The target is mRNA interferase MazF from Flavobacteriaceae.

Target sequence: MKKGDIMLIPFPFTNLKGTKRRPAVILYKGESDVIVSFITSKIVRGNTQDLLVQPDVANGLKKPSLIKTHKIATLETELIIGKIGAINKDQIHELNLKLKRILGL

Starting nanobody, numbered sequentially along the chain: QVQLVESGGGVVQPGRSLRLSCAASGFKEDPYFMGWYRQAPGKQRELVASIIIYYDVINYADSVKGRFTISRDNSKNTMYLQMNSLKPEDTAVYYCATRGGTDSGGRVSIHWGQGTQVTVSS

Co-folded model of the target and the binder:
């Protein structure tokens, strides 16, 4: 599990009654937790801080999706359901640029 | 209650095949992940193969790609691992596991089987 991997997580991931799941991209892998950005298939026009990702075999997504660079969360690694794919090196680079801008780095 | 029962382990010579089965029962909501892990003596438990059911994504460890095939029977909640061209380094206890399902209390949890021994030796 590493940065750029797309993982399936329970939603809401903070309670034991979660019955839904959402894809999220790994931003950082800690010892017992991960930092992720949420992924959504709800496309909003004119949104420049998010990264648009088209579905393909490598990423495992079923629909055109946005990585929501400002929707960041930390969750316990134990809550991760499984890996569905990964974004490529160019997309990781673009994601990094958008994160730097959002975070004022 | 949730139960995972592995079967099909044994002692075989290198180059032979084994087929592992994992029968899962007792879920209120079926899991989204089913997988096989293995643990050799003195080693950490490692993921061997998995299925992400809704996404139809299958993952293999590099060490087993091309030799092992994971599959499942949707109607029986049974998962299989076909293990071909077995090598001594495949010797381990094999565990099935599930994630993202709910038990009778509605809790999302991780479940493990008790394991089945696979020994590959001449």
């Amino acid at each position: 599990m590493k940065k750029g991997d797309i993982m399936l997580i329970p939603f809401p991931f903070t309670n034991l009654k979660g019955t839904k799941r959402r894809p999220a991209v790994i931003l950082y892998k800690g010892e017992s937790d991960v930092i992720v950005s949420f992924i959504t298939s709800k496309i909003v026009r004119g949104n420049t801080q998010d990264l648009l990702v088209q579905p393909d075999v490598a990423n495992g997504l079923k629909k055109p999706s946005l990585i929501k660079t400002h929707k960041i969360a930390t969750l316990e690694t134990e809550l991760i359901i499984g890996k569905i794919g990964a974004i490529n090196k160019d997309q990781i680079h673009e994601l990094n640029l958008k994160l730097k801008r959002i975070l004022g780095l | 209650q949730v139960q995972l029962v592995e079967s099909g382990g044994g002692v075989v010579q290198p180059g032979r095949s084994l087929r592992l089965s994992c029968a899962a029962s007792g879920f209120k909501e079926d899991p989204y992940f089913m997988g096989w892990y293995r643990q050799a003596p003195g080693k950490q438990r490692e993921l061997v193969a998995s299925i992400i059911i809704y996404y139809d994504v299958i993952n293999y460890a590099d060490s087993v790609k091309g030799r092992f095939t994971i599959s499942r029977d949707n109607s029986k909640n049974t998962m299989y691992l076909q293990m071909n061209s077995l090598k001594p380094e495949d010797t381990a206890v094999y565990y099935c596991a599930t994630r993202g399902g709910t038990d009778s209390g509605g809790r999302v949890s991780i479940h493990w089987g008790q394991g089945t021994q696979v020994t590959v030796s001449s």

All structures and binding effects here are computed, with none measured.

Q: The binder's Phe33, in CDR1, rests against target Ile81. What does p.Phe33Ile do?

A: It is predicted to bind much worse than the starting design, and no reliable binding pose emerges. Isoleucine is still hydrophobic, but its branched shape probably cannot reproduce the fit of the flat ring.

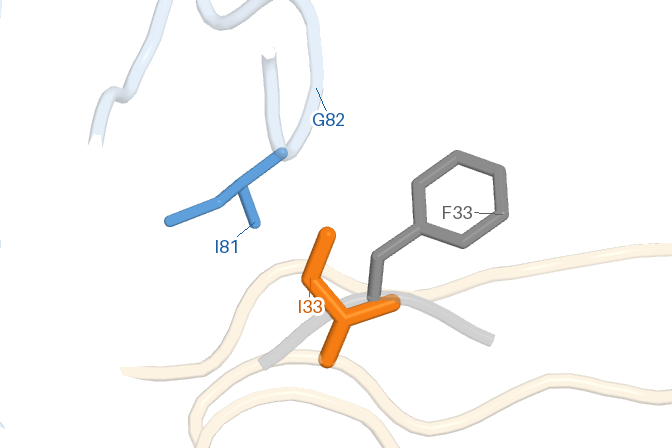
The p.Phe33Ile mutation, with the old side chain in gray, the new one in orange, and target Ile81 and Gly82 in blue. Dashes in these pictures mark polar contacts in a single prediction; a bond that most other predictions lack is treated as absent in the text.

Q: In CDR2, the binder's Ile52 touches target Gly82 and Ile84. How does p.Ile52Asp fare?

A: It scores far below the starting design, with no dependable placement on the target. A likely reason is the cost of stripping water from a charged group to seat it on a nonpolar surface.

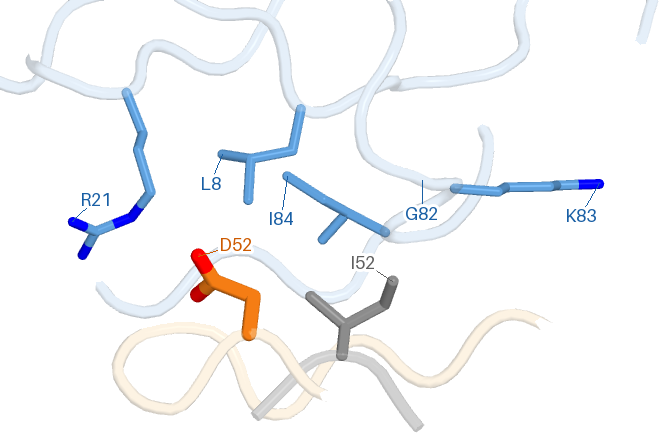
The p.Ile52Asp mutation beside target Gly82, Lys83 and Ile84.

Q: In the binder's CDR3, Arg99 lies against target Ile81, while Val108 has no consistent contact. What comes of p.Arg99Pro + p.Val108Pro?

A: The pair is predicted to diminish binding, and its pose is uncertain. Proline restricts the backbone and could reshape the loop, though the two mutations cannot be judged separately.

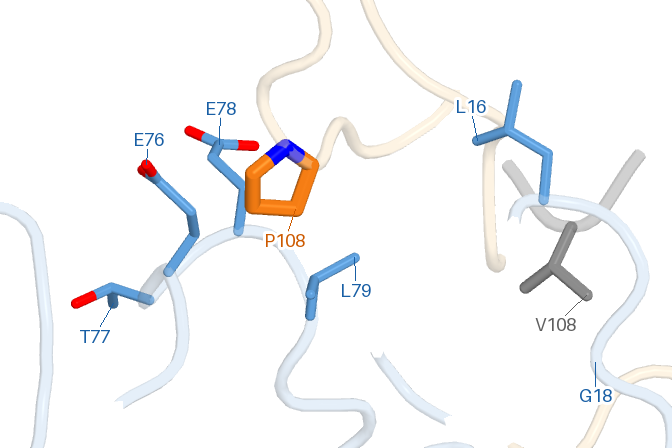
The p.Val108Pro mutation, overlaid on the earlier pose near target Leu16, Gly18 and Glu78.

Q: Binder Gly105, also in CDR3, makes no lasting contact with MazF. What about p.Gly105Ala?

A: This step is predicted to be neutral, so the starting design remains the current lead. Alanine finds no regular partner either, which may explain why the added methyl group matters little.

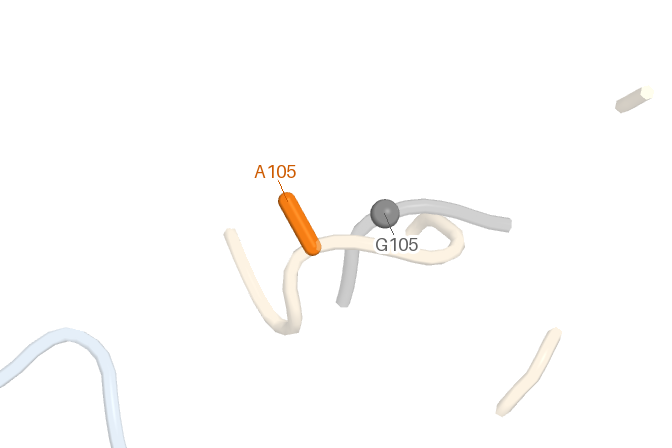
The p.Gly105Ala mutation, with no target residue close enough to draw.

Q: The binder's Tyr54, in CDR2, leans on target Arg21 and has a backbone hydrogen bond to target Lys62, while its Arg99 meets target Ile81. How does p.Tyr54Glu + p.Arg99Pro compare?

A: It is predicted to bind far worse. No convincing pose appears, and with two contacting residues replaced together, this step cannot assign the loss to either.

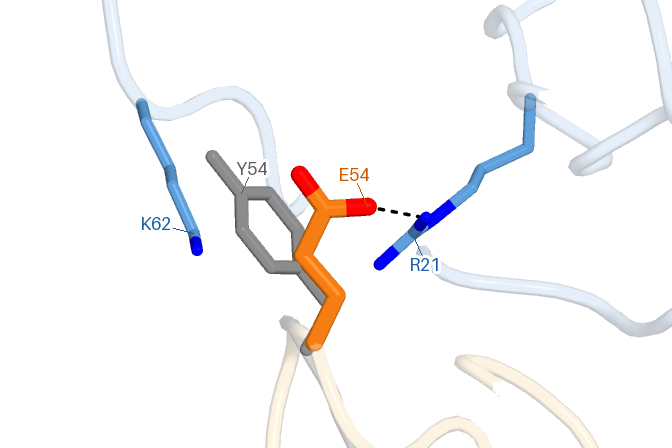
The p.Tyr54Glu mutation with target Arg21 and Lys62.

Q: In the binder's CDR3, Ile110 grazes target Glu78 and Arg99 contacts target Ile81. What follows from p.Arg99Pro + p.Ile110Phe?

A: The combination is predicted to be strongly deleterious, leaving the binding mode unresolved. Losing arginine, stiffening the loop or adding a bulky ring could each contribute.

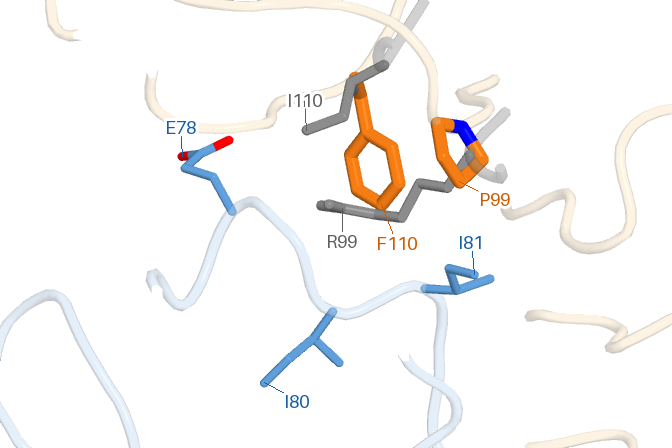
The p.Arg99Pro + p.Ile110Phe variant, laid onto the earlier pose beside target Glu78, Ile80 and Ile81.

Q: Binder Tyr32, in CDR1, nestles among target Leu8, Arg21 and Ile81, and binder Gly100, in CDR3, just brushes that isoleucine. What is the effect of p.Tyr32Trp + p.Gly100Trp?

A: The variant scores far below the current lead and cannot be placed reliably. Two large indole rings may crowd this patch, although either alone might be responsible.

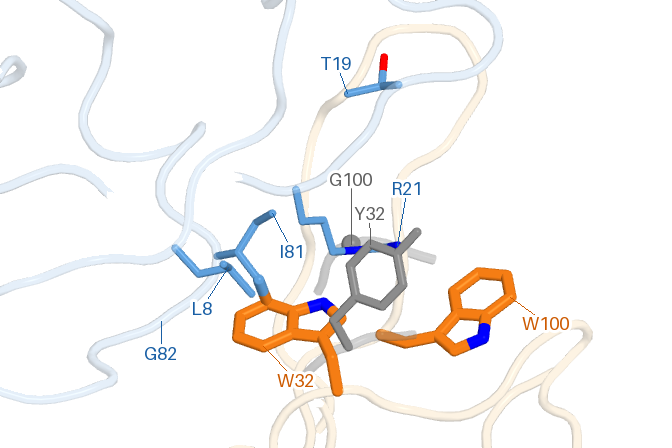
The p.Tyr32Trp + p.Gly100Trp mutations near target Leu8, Arg21 and Ile81.

Q: The binder's Tyr55, in CDR2, touches both Leu8 and Ile84 of the target. What happens with p.Tyr55Val?

A: Predicted binding falls sharply, and no trustworthy pose remains. Valine is probably too short to span both hydrophobic partners as the ring does.

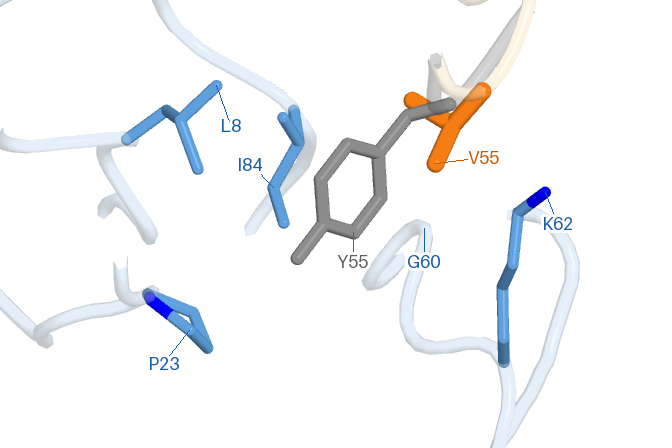
The p.Tyr55Val mutation, superimposed on the earlier pose near target Leu8, Lys62 and Ile84.

Q: Binder Ile52 covers target Gly82 and Ile84, and binder Arg99 adjoins target Ile81. How does p.Ile52Tyr + p.Arg99Lys do?

A: It is predicted to bind much worse, with no clear docking arrangement. Tyrosine may be too bulky here, and lysine keeps arginine's charge without its broad hydrogen-bonding tip. Either could matter.

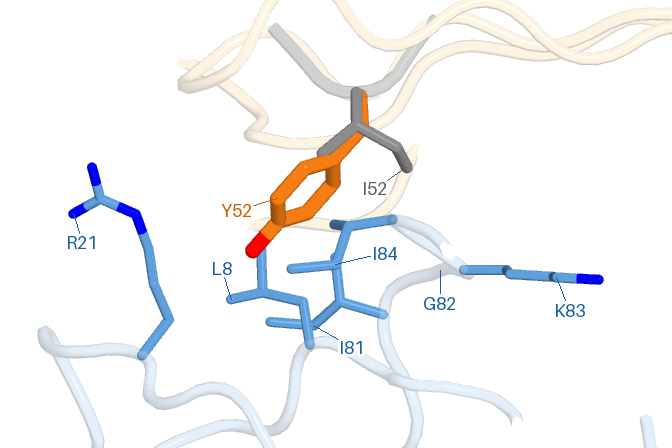
The p.Ile52Tyr mutation, overlaid on the earlier pose beside target Ile81, Gly82 and Ile84.

Q: The binder's Glu29, in CDR1, only skims target Thr19. What does p.Glu29Ser change?

A: It scores about level with the current lead and is not kept. Serine makes no persistent contact, suggesting that the original touch contributes little.

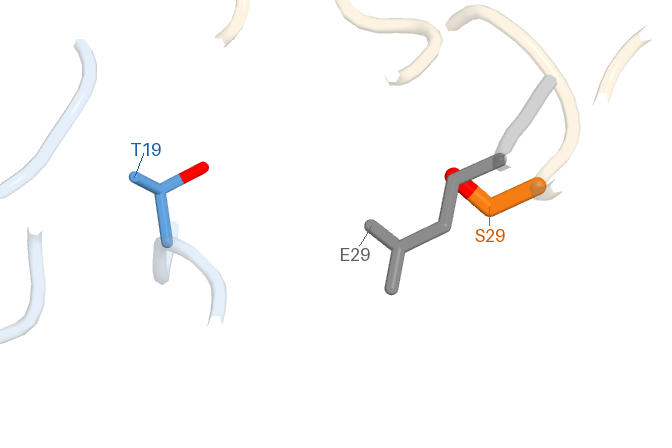
The p.Glu29Ser mutation near target Thr19.

Q: Binder Arg99 sits against target Ile81. What does p.Arg99Val do on its own?

A: It is predicted to diminish binding greatly, and the pose becomes uncertain. This single mutation shows that the position matters. A short hydrophobic side chain apparently cannot replace arginine's reach and polar tip.

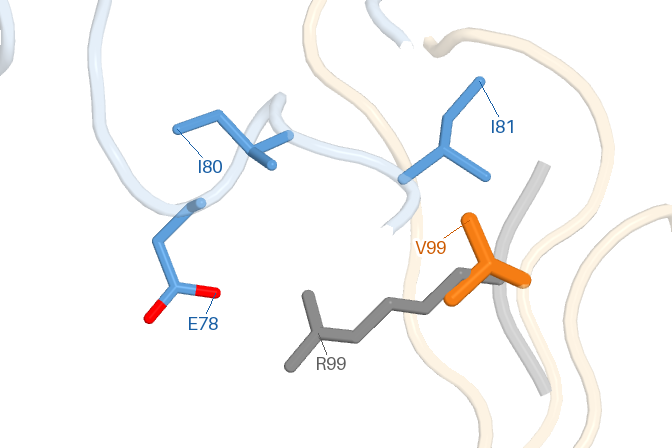
The p.Arg99Val mutation, laid onto the earlier pose with target Glu78, Ile80 and Ile81.

Q: Binder Tyr54 contacts target Arg21 and Lys62, while binder Thr102, in CDR3, has no regular partner. What comes of p.Tyr54Glu + p.Thr102Tyr?

A: The pair is predicted to bind better and becomes the current lead. Binder Glu54 still lies against target Arg21 and now forms a salt bridge with it, though the hydrogen bond to target Lys62 is gone. Binder Tyr102 makes no stable contact, and binder Arg99 gains a hydrogen bond to the backbone of target Glu78.

Charge pairing is a plausible explanation, but neither mutation is tested alone. The same glutamate scores poorly alongside p.Arg99Pro, perhaps because it cannot make up for that loss.

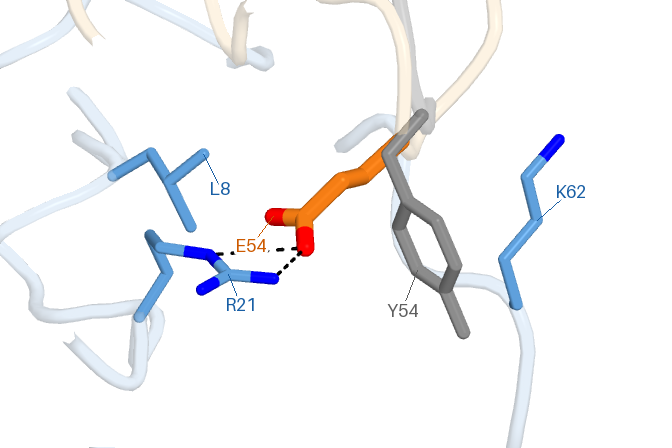
The p.Tyr54Glu mutation among target Leu8, Arg21 and Lys62.

Q: In the current lead, Gly101 of CDR3 has no sustained target contact. How does p.Gly101Val fare?

A: It is predicted to boost binding greatly and is carried forward. Valine has no sustained contact either, so direct packing does not explain the gain. Replacing flexible glycine may steady the loop in a shape that suits the target.

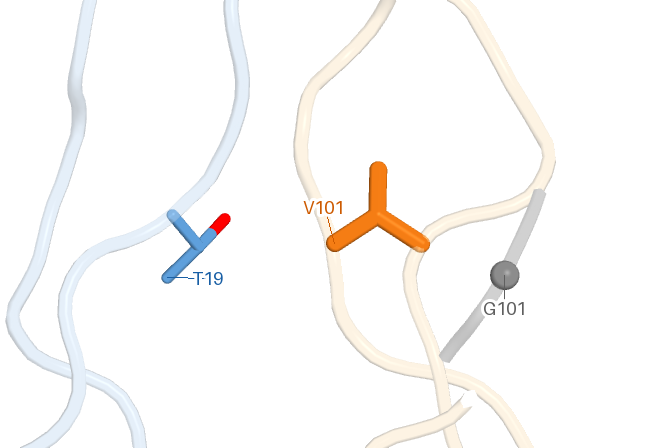
The p.Gly101Val mutation near target Thr19, with the previous binder laid onto the new pose.

Q: Binder Arg99 now hydrogen-bonds to the backbone of target Ile80 and Ile81 while resting on the latter, and binder Ser104, in CDR3, has no consistent contact. What about p.Arg99Phe + p.Ser104Tyr?

A: This step scores far below the current lead. Binder Phe99 still touches target Ile81, binder Tyr104 finds no steady partner, and binder Val108 gains a contact with target Gly18. The lost hydrogen bonds are a likely cause, though the second mutation may contribute.

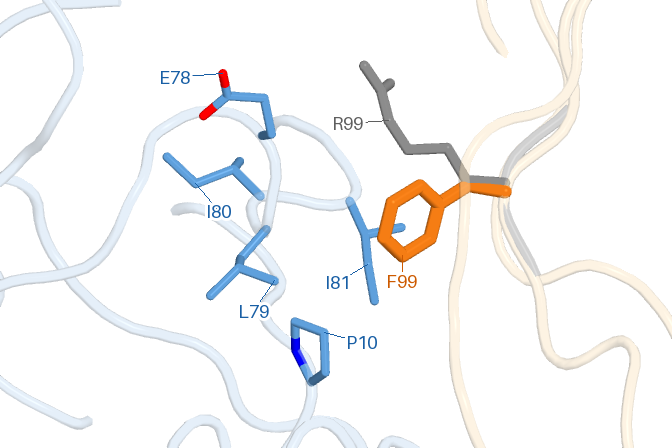
The p.Arg99Phe mutation beside target Glu78, Ile80 and Ile81.

Q: Binder Phe33 still lies on target Ile81. What is the effect of p.Phe33Trp?

A: It is predicted to be strongly deleterious. Tryptophan keeps the same partner, so the contacts offer no clear explanation. Its larger ring may disturb the surrounding fit.

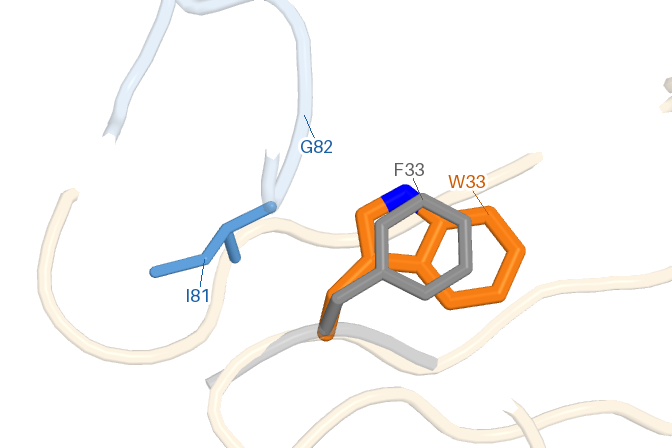
The p.Phe33Trp mutation with target Ile81 and Gly82.

Q: With binder Phe33 against target Ile81, how does p.Phe33Ile fare in the current lead?

A: It is predicted to bind far worse, again without a reliable pose. The preference for phenylalanine holds in both backgrounds, suggesting that shape matters beyond hydrophobicity.

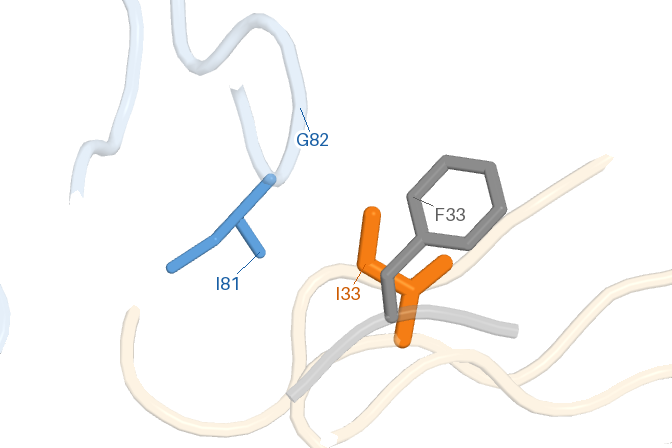
The p.Phe33Ile mutation next to target Ile81 and Gly82.

The best design overall carries p.Tyr54Glu + p.Gly101Val + p.Thr102Tyr. It is predicted to bind far better than the start, with moderate confidence in its modelled interface.

Final sequence: QVQLVESGGGVVQPGRSLRLSCAASGFKEDPYFMGWYRQAPGKQRELVASIIIEYDVINYADSVKGRFTISRDNSKNTMYLQMNSLKPEDTAVYYCATRGVYDSGGRVSIHWGQGTQVTVSS

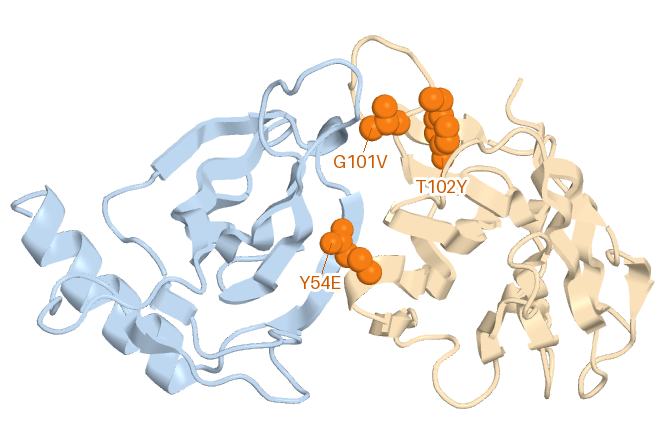
The final complex, with the target in pale blue, the binder in pale orange and the mutated side chains as orange spheres.

The predictions favor a binder that covers the target's hydrophobic Leu8, Ile81 and Ile84 with closely fitted side chains. On the binder, that means aromatic rings at Tyr32, Phe33 and Tyr55, with aliphatic Ile52 and Val57 alongside.

Polar contacts complete the modelled interface. Binder Glu54 pairs with target Arg21, which also hydrogen-bonds to binder Tyr32. Binder Arg99 reaches the target backbone at Ile80 and Ile81, and binder Asn59 reaches it at Lys83. The roles of binder Val57 and Asn59 rest on the structure alone, since neither is mutated. In CDR3, Val101 is favored over glycine despite lacking a steady contact, while Tyr102 is supported only together with Glu54.

In the binder, the predictions argue against swapping Phe33 for isoleucine or tryptophan, putting aspartate at position 52, shortening Tyr55 to valine, or placing tryptophans at both 32 and 100. They also favor keeping Arg99, since every variant that replaces it scores below its parent.